A loop methionine, set between a stretch of strands and one face of a helix, marks the binding site on this target, a DNA-binding, helix-turn-helix domain-containing protein from a viral metagenome. The binder is a nanobody (VHH).

Target sequence: MQTVKYDTSETGWRTILKDYAADLLEKFILEWRLEGKTFEMNSGEAFRYESKQLEEQDRTISRASIIFALNDMVDMGLLAYRDKTGKGGHHRVYSLAMTPLQLEVYVVTNILQRVRDTWPDVYQKVVEVVQ

Starting nanobody: QVQLVESGGGSAQPGGSLRLSCAVSGSISDIITIGWFRQAPGKQRELVARIISGSGAENYADSVKGRFTISRDNGWNTVYLQSNSLKPEDSAVYYCNVLAFYEDLLIFEDYWGQGTQVTVSS

A model of the two together, with the target as the first chain:
Amino acid sequence: MQTVKYDTSETGWRTILKDYAADLLEKFILEWRLEGKTFEMNSGEAFRYESKQLEEQDRTISRASIIFALNDMVDMGLLAYRDKTGKGGHHRVYSLAMTPLQLEVYVVTNILQRVRDTWPDVYQKVVEVVQ
Amino acid sequence: QVQLVESGGGSAQPGGSLRLSCAVSGSISDIITIGWFRQAPGKQRELVARIISGSGAENYADSVKGRFTISRDNGWNTVYLQSNSLKPEDSAVYYCNVLAFYEDLLIFEDYWGQGTQVTVSS
Repeated sequence: MQTVKYDTSETGWRTILKDYAADLLEKFILEWRLEGKTFEMNSGEAFRYESKQLEEQDRTISRASIIFALNDMVDMGLLAYRDKTGKGGHHRVYSLAMTPLQLEVYVVTNILQRVRDTWPDVYQKVVEVVQ
Repeated sequence: QVQLVESGGGSAQPGGSLRLSCAVSGSISDIITIGWFRQAPGKQRELVARIISGSGAENYADSVKGRFTISRDNGWNTVYLQSNSLKPEDSAVYYCNVLAFYEDLLIFEDYWGQGTQVTVSS
């Protein structure tokens, strides 16, 4: 997993993602829980979804920003993609990289590992007390 | 004990091909991803190609897309990287990697091979 940026002013997925990226990830998680692991979106579908969410807040977003967010989440290991060929040419179709439970464990593990690597002695003592 | 052993590296001419293999042994729980990374001298290790086990999706670095093909056998005992149209900038140590999840312990384990050298002459 690539480096994540922790934002203590936020909760949920917004803790480590910009609001529009978190909205997209939460959409993938919701659909996975409702319809299973076959849910996929291309960047156009993601753009239309998130544009509607932001419009309710008098905000807009570019399609380029959506594509960047999707691919950043792929680089982070949160999403996977398949290349698809169609009338519109080659494009990516995105899905969750793993189950929602695994995503949560993955993120927590990487954060704790970063904390452990940064302050190994303090980390060791804190873990022993919390046990 | 989980072991990853790469083979198939070596020297190639520009435009040539090499087929890398990674033998995976040991008991591995849920494989999340299996793939190849590479590291050239003075550079950071970078993803080359991977397979997402759940969806079967294959992801490639832009620099190798269309030239390299990742594959695996049915049992996940061997993963391959077919490296065609090789360029001098493909010269690196190539590492096999498995990301596994152990649900009983709620942990991920990241397994790495020893690496195999690929050298493409200039």

All structures and effects described here come from computation, with none measured experimentally. Numbering runs sequentially along each chain and follows no antibody scheme.

In the starting model, binder I32 in CDR1 rests on that methionine, target M98. CDR2 meets the target strand at A80 and Y81, and CDR3 covers target helix residues Q102, V105 and Y106. Every substitution is in the binder, and each variant is built on and compared with the current lead, initially the starting nanobody.

## Variant 1: S55->A

S55 in CDR2 has no stable contact with the target. With alanine, predicted affinity rises, and this variant becomes the current lead. A55 grazes target A80, S95 and L96, while binder I52 gains packing against target A97. Removing the hydroxyl may let the loop settle closer to this largely nonpolar patch.

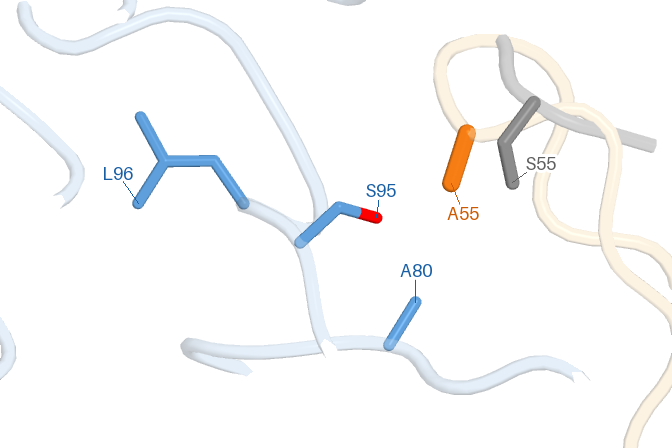
S55->A beside target A80, S95 and L96, with the old side chain gray, the new one orange and target residues blue. Throughout, dashed lines are the polar contacts of just the one model drawn; the discussion ignores those that don't recur across predictions.

## Variant 2: F101->H/L106->V

In CDR3, F101 lies against target Q102 and V105, and L106 against target L101 and V105. The variant is predicted to bind far worse and is discarded. No reliable binding geometry emerges, but a more polar ring and a shorter aliphatic side chain plausibly cover the helix less well.

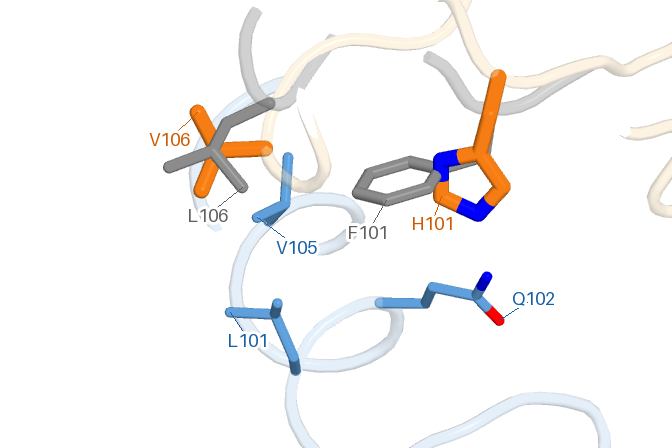
F101->H/L106->V overlaid on the lead's pose, with target L101, Q102 and V105.

## Variant 3: D30->E

D30 in CDR1 only just reaches target Q102. Glutamate is predicted to bind better and is kept. E30 forms a hydrogen bond to Q102, probably thanks to its extra methylene. Elsewhere, binder L99 gains packing with target Y106, while binder L106 eases off target L101.

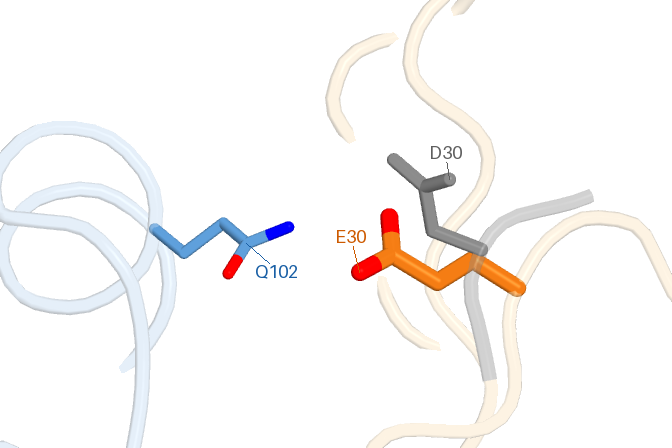
D30->E with target Q102.

## Variant 4: I52->M

I52 in CDR2 sits against target A80 and A97. Predicted affinity falls with methionine, so the lead stands. M52 keeps A80 but loses A97. Binder L106 regains target L101, but binder K65 loses a salt bridge to target D83, and binder L99 its packing with target Y106. A compact, branched side chain may fit here better than a long, flexible one.

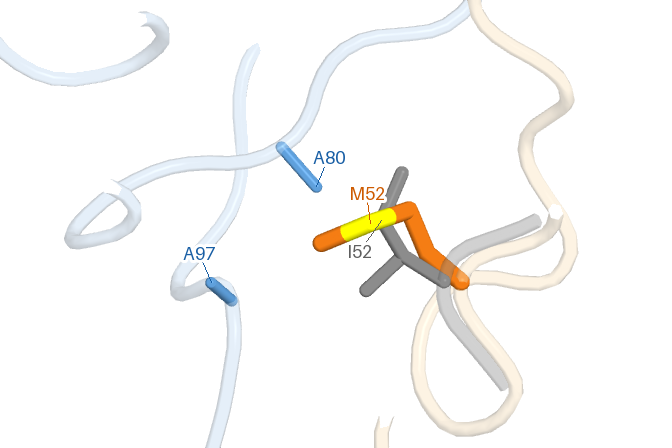
I52->M with target A80 and A97.

## Variant 5: L99->K/L106->D

In CDR3, L99 contacts target Y106, and L106 brushes target L101 and V105. Predicted affinity falls sharply, and both leucines stay. The variant cannot be placed on the target with confidence. Burying charges against a mostly hydrophobic helix face is a likely cost, though either substitution could be responsible.

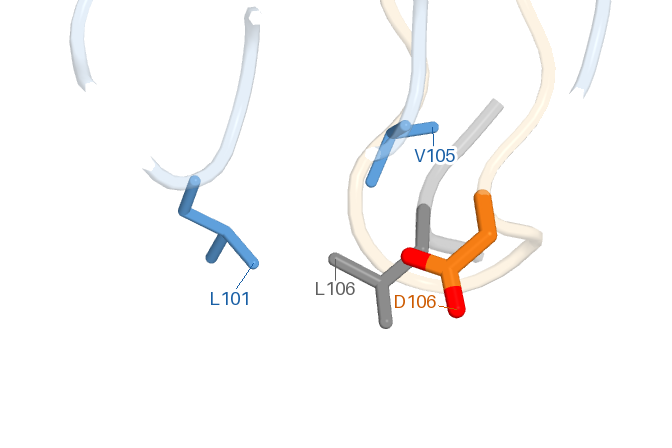
L106->D overlaid on the lead's pose, with target L101 and V105.

## Variant 6: T33->N/I52->V/G54->R

T33 in CDR1 makes no lasting target contact. In CDR2, I52 rests on target A80 and A97, and G54 skims target K37. The combination is predicted to bind better and becomes the current lead. N33 remains off the interface, V52 preserves the isoleucine's contacts, and R54 lies against target M98 and T99. Arginine's long aliphatic stem may supply useful packing, although this variant alone cannot assign the credit.

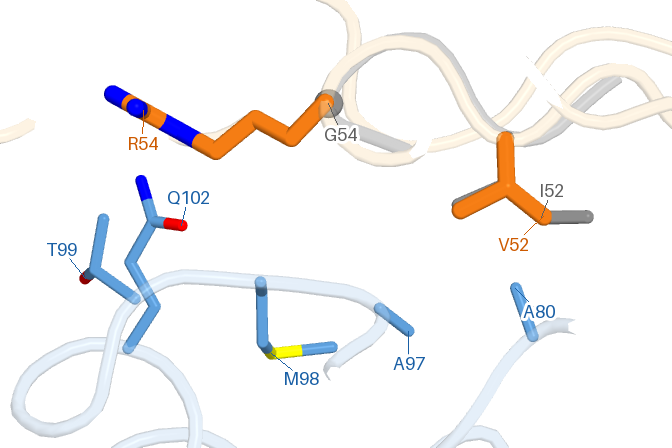
I52->V/G54->R with target A80, A97, M98, T99 and Q102.

## Variant 7: R54->G

This reversion removes the side chain resting on target M98 and T99. Predicted affinity falls, and arginine is retained. G54 manages only a glancing contact with target K37. Because N33 and V52 are unchanged, the comparison isolates a contribution from R54, probably its packing against the target loop.

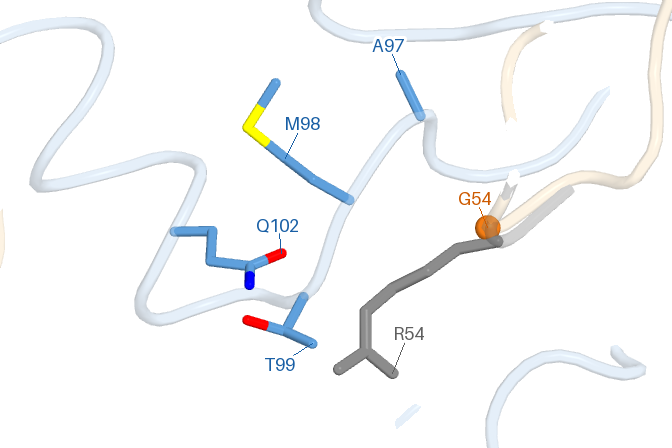
R54->G with target A97, M98, T99 and Q102.

## Variant 8: A100->V

A100 in CDR3 has no persistent partner on the target. The valine variant is predicted to bind worse and is dropped. V100 finds no partner either, so the contacts do not explain the loss.

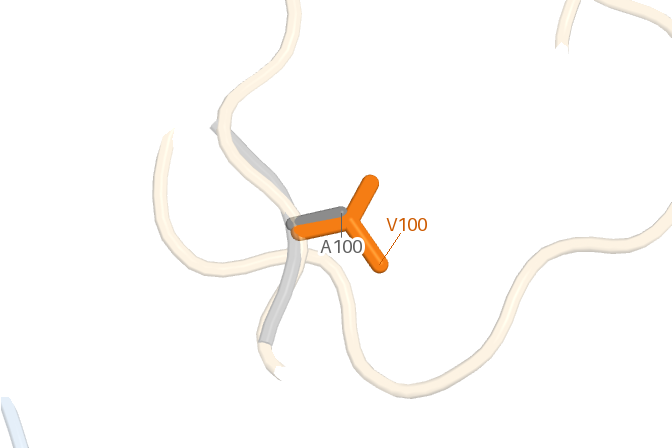
A100->V, with no target residue near enough to draw.

## Variant 9: S53->V/A55->P/A57->S

Within CDR2, S53 is off the interface, A55 lightly touches target A80, R82, S95 and L96, and A57 grazes target A80, Y81 and R82. Predicted affinity falls, leaving the lead unchanged. V53 makes no stable contact, and P55 only light ones. S57 hydrogen-bonds to the backbone of target Y81 and packs against R82, while binder R54 reaches target W32. These gains do not account for the decline; proline may constrain the loop unfavorably, but its effect is not isolated.

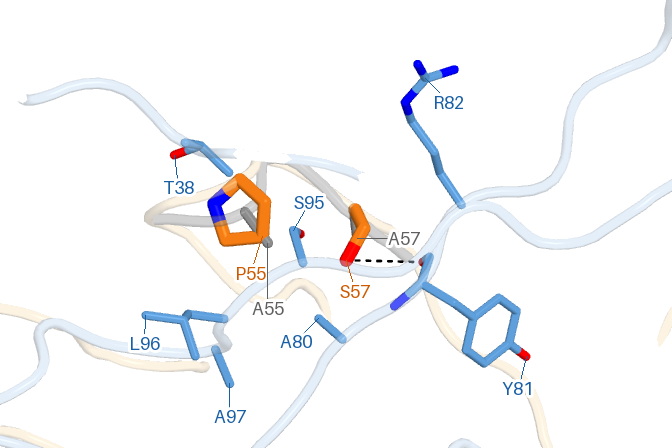
A55->P/A57->S with target A80, Y81, R82, S95, L96 and A97.

## Variant 10: D104->S

D104 in CDR3 does not steadily engage the target. Predicted affinity is about the same with serine, which is not adopted. S104 is equally uninvolved, suggesting that this charge matters little to the interface.

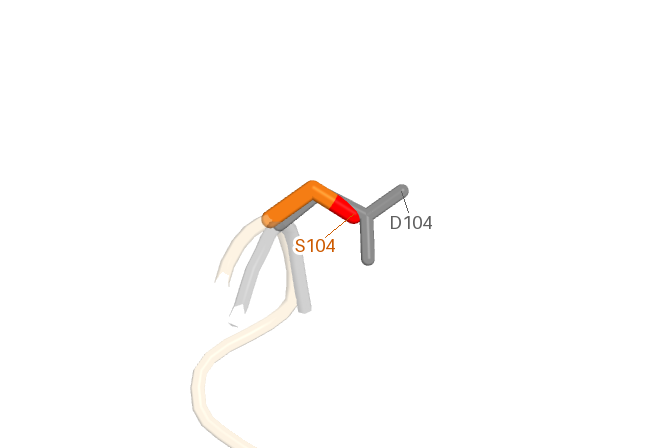
D104->S, with no target residue in drawing range.

## Variant 11: A57->F

A57 sits in faint contact with target A80, Y81 and R82. With phenylalanine the nanobody is predicted to bind far worse, so alanine stays. F57 packs against the same residues, but binder Y60 loses its backbone hydrogen bond to target Y81, and binder R54 its packing with target T99. The bulky ring probably wedges CDR2 out of position along the strand.

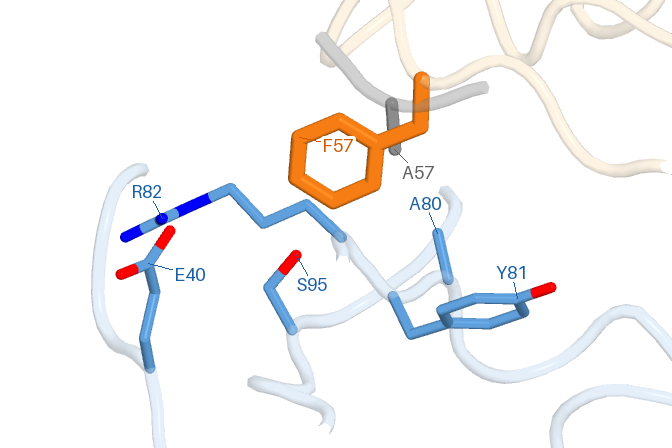
A57->F with target E40, A80, Y81, R82 and S95.

## Variant 12: G56->R/A57->K/N59->H

In CDR2, G56 brushes target R82, and A57 brushes target A80, Y81 and R82. N59 packs against target Y81 and hydrogen-bonds to its backbone. Predicted affinity falls steeply, and the variant is set aside. Modelling yields no trustworthy complex. Repulsion from target R82, crowding at binder position 57 and loss of the asparagine's hydrogen bond are all possible causes.

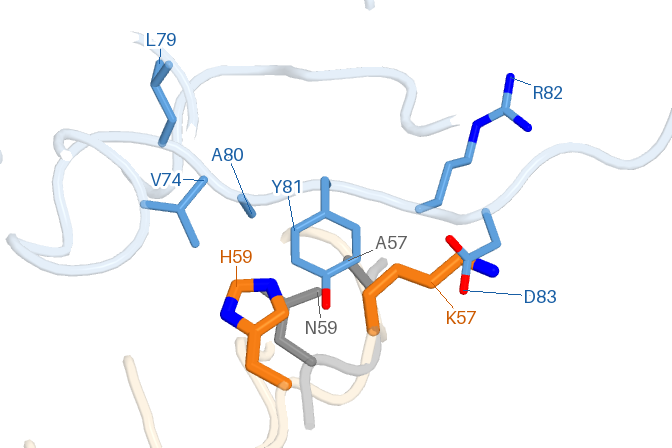
A57->K/N59->H overlaid on the lead's pose, with target V74, L79, A80, Y81, R82 and D83.

## Variant 13: I34->L/D104->S

Neither I34 in CDR1 nor D104 in CDR3 holds a target contact. Predicted affinity is essentially unchanged, and the current lead is kept. L34 and S104 also stay clear of the target, consistent with the neutral result for D104->S alone.

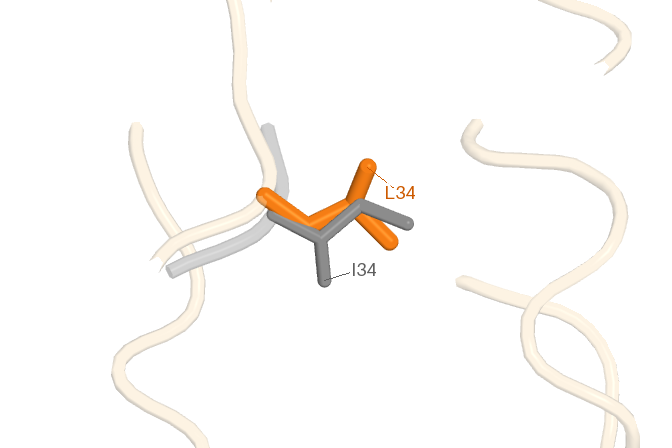
I34->L, with no target residue close enough to show.

## Variant 14: N59->G

N59 leans on target Y81 and hydrogen-bonds to its backbone. With glycine, predicted affinity falls by a large margin, so asparagine remains. G59 has no stable target contact, and the backbone hydrogen bond between binder Y60 and target Y81 disappears as well. The asparagine appears to hold this segment in register with the target strand.

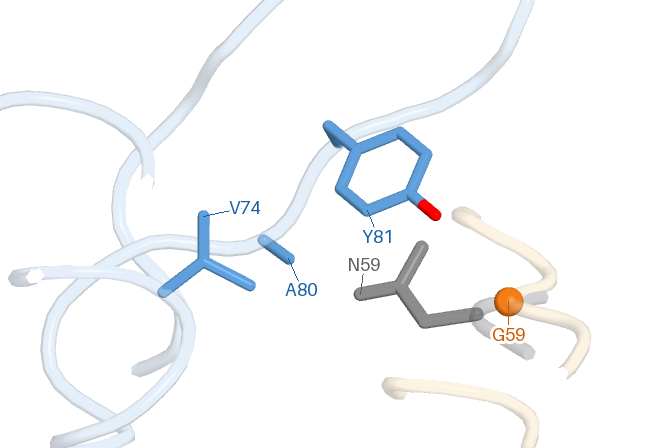
N59->G with target V74, A80 and Y81.

## Variant 15: F101->Y/F108->W

In CDR3, F101 covers target Q102 and V105, and F108 nestles among target M98, Q102, V105 and Y106. This variant is predicted to bind much worse and is not kept. Y101 retains the earlier contacts. W108 keeps target V105 and Y106 but trades M98 and Q102 for T109, while binder R54 leaves target M98 and hydrogen-bonds to Q102. The indole may be too large for the space beside M98, although a cost from the tyrosine cannot be excluded.

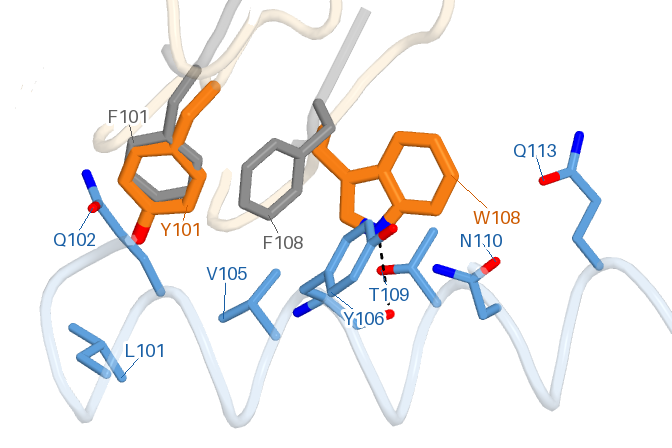
F101->Y/F108->W with target residues including Q102, V105, Y106 and T109.

## Variant 16: A55->E

A55 makes light contact with target A80, R82, S95 and L96. Predicted affinity falls with glutamate, and alanine is retained. E55 merely skims target K37, T38 and R82, without a salt bridge, and binder R54 loses its packing with target T99. As with the original serine, a polar side chain seems less suited to this spot than a methyl group.

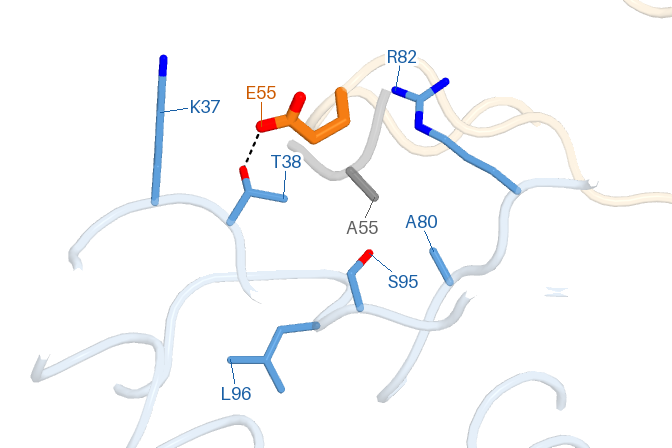
A55->E with target K37, T38, A80, R82, S95 and L96.

## Variant 17: S53->V/G56->D

In CDR2, S53 lacks a stable target contact, and G56 just touches target R82. Predicted affinity rises, and both substitutions are carried forward. V53 stays off the interface and D56 still only grazes R82, so the contacts leave the gain unexplained. Attraction between aspartate and the target arginine, or a better-shaped loop, could contribute, but neither substitution is tested alone.

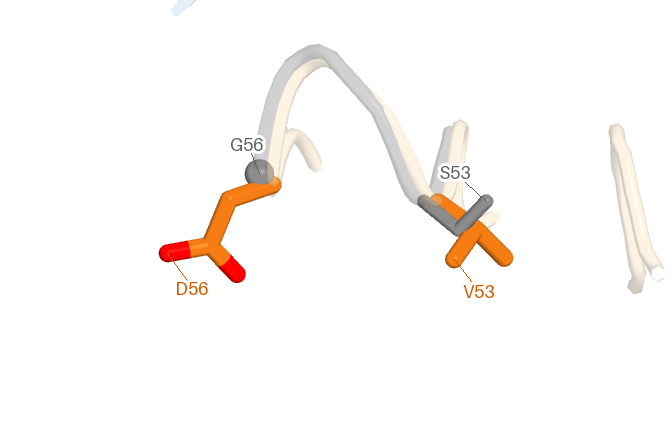
S53->V/G56->D, with no target residue near enough to draw.

## The final design

Variant 17 is the best design overall. It carries D30->E/T33->N/I52->V/S53->V/G54->R/S55->A/G56->D, has a confidently modelled interface, and is predicted to bind far better than the starting nanobody.

Final sequence: QVQLVESGGGSAQPGGSLRLSCAVSGSISEIINIGWFRQAPGKQRELVARIVVRADAENYADSVKGRFTISRDNGWNTVYLQSNSLKPEDSAVYYCNVLAFYEDLLIFEDYWGQGTQVTVSS

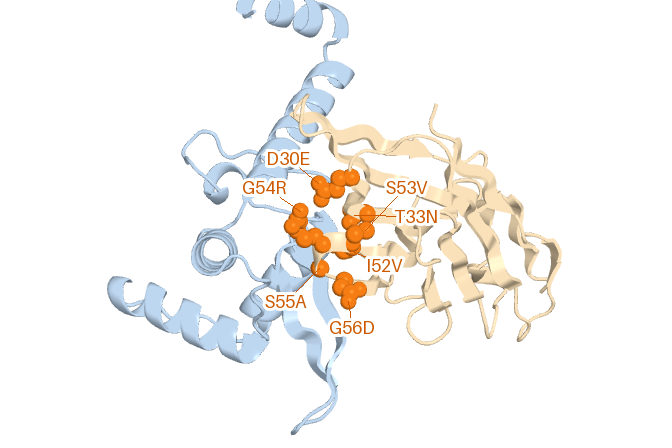
The final complex, with the target pale blue, the binder pale orange and side chains that differ from the start as orange spheres.

## What the target wants from a binder

Along the target strand, the predictions favor backbone recognition: binder N59 and the backbone of Y60 hydrogen-bond to target Y81. Nearby, binder K65 pairs with target D83, despite lying close to target R92. The target loop favors packing, with binder I32 on M98, the long R54 on M98 and T99, and a branched valine or isoleucine at binder position 52 bridging target A80 and A97. On the target helix, the preferred arrangement is hydrophobic cover from binder L99, F101 and F108, with E30 long enough to hydrogen-bond to target Q102.

The predictions also favor small alanines at binder positions 55 and 57. They argue against removing the side chains of binder R54 or N59, enlarging A100 to valine, charging the CDR3 leucines together, or enlarging both contacting phenylalanines. Added packing is a poor trade when, as with A57->F, it comes with the loss of a backbone hydrogen bond to target Y81.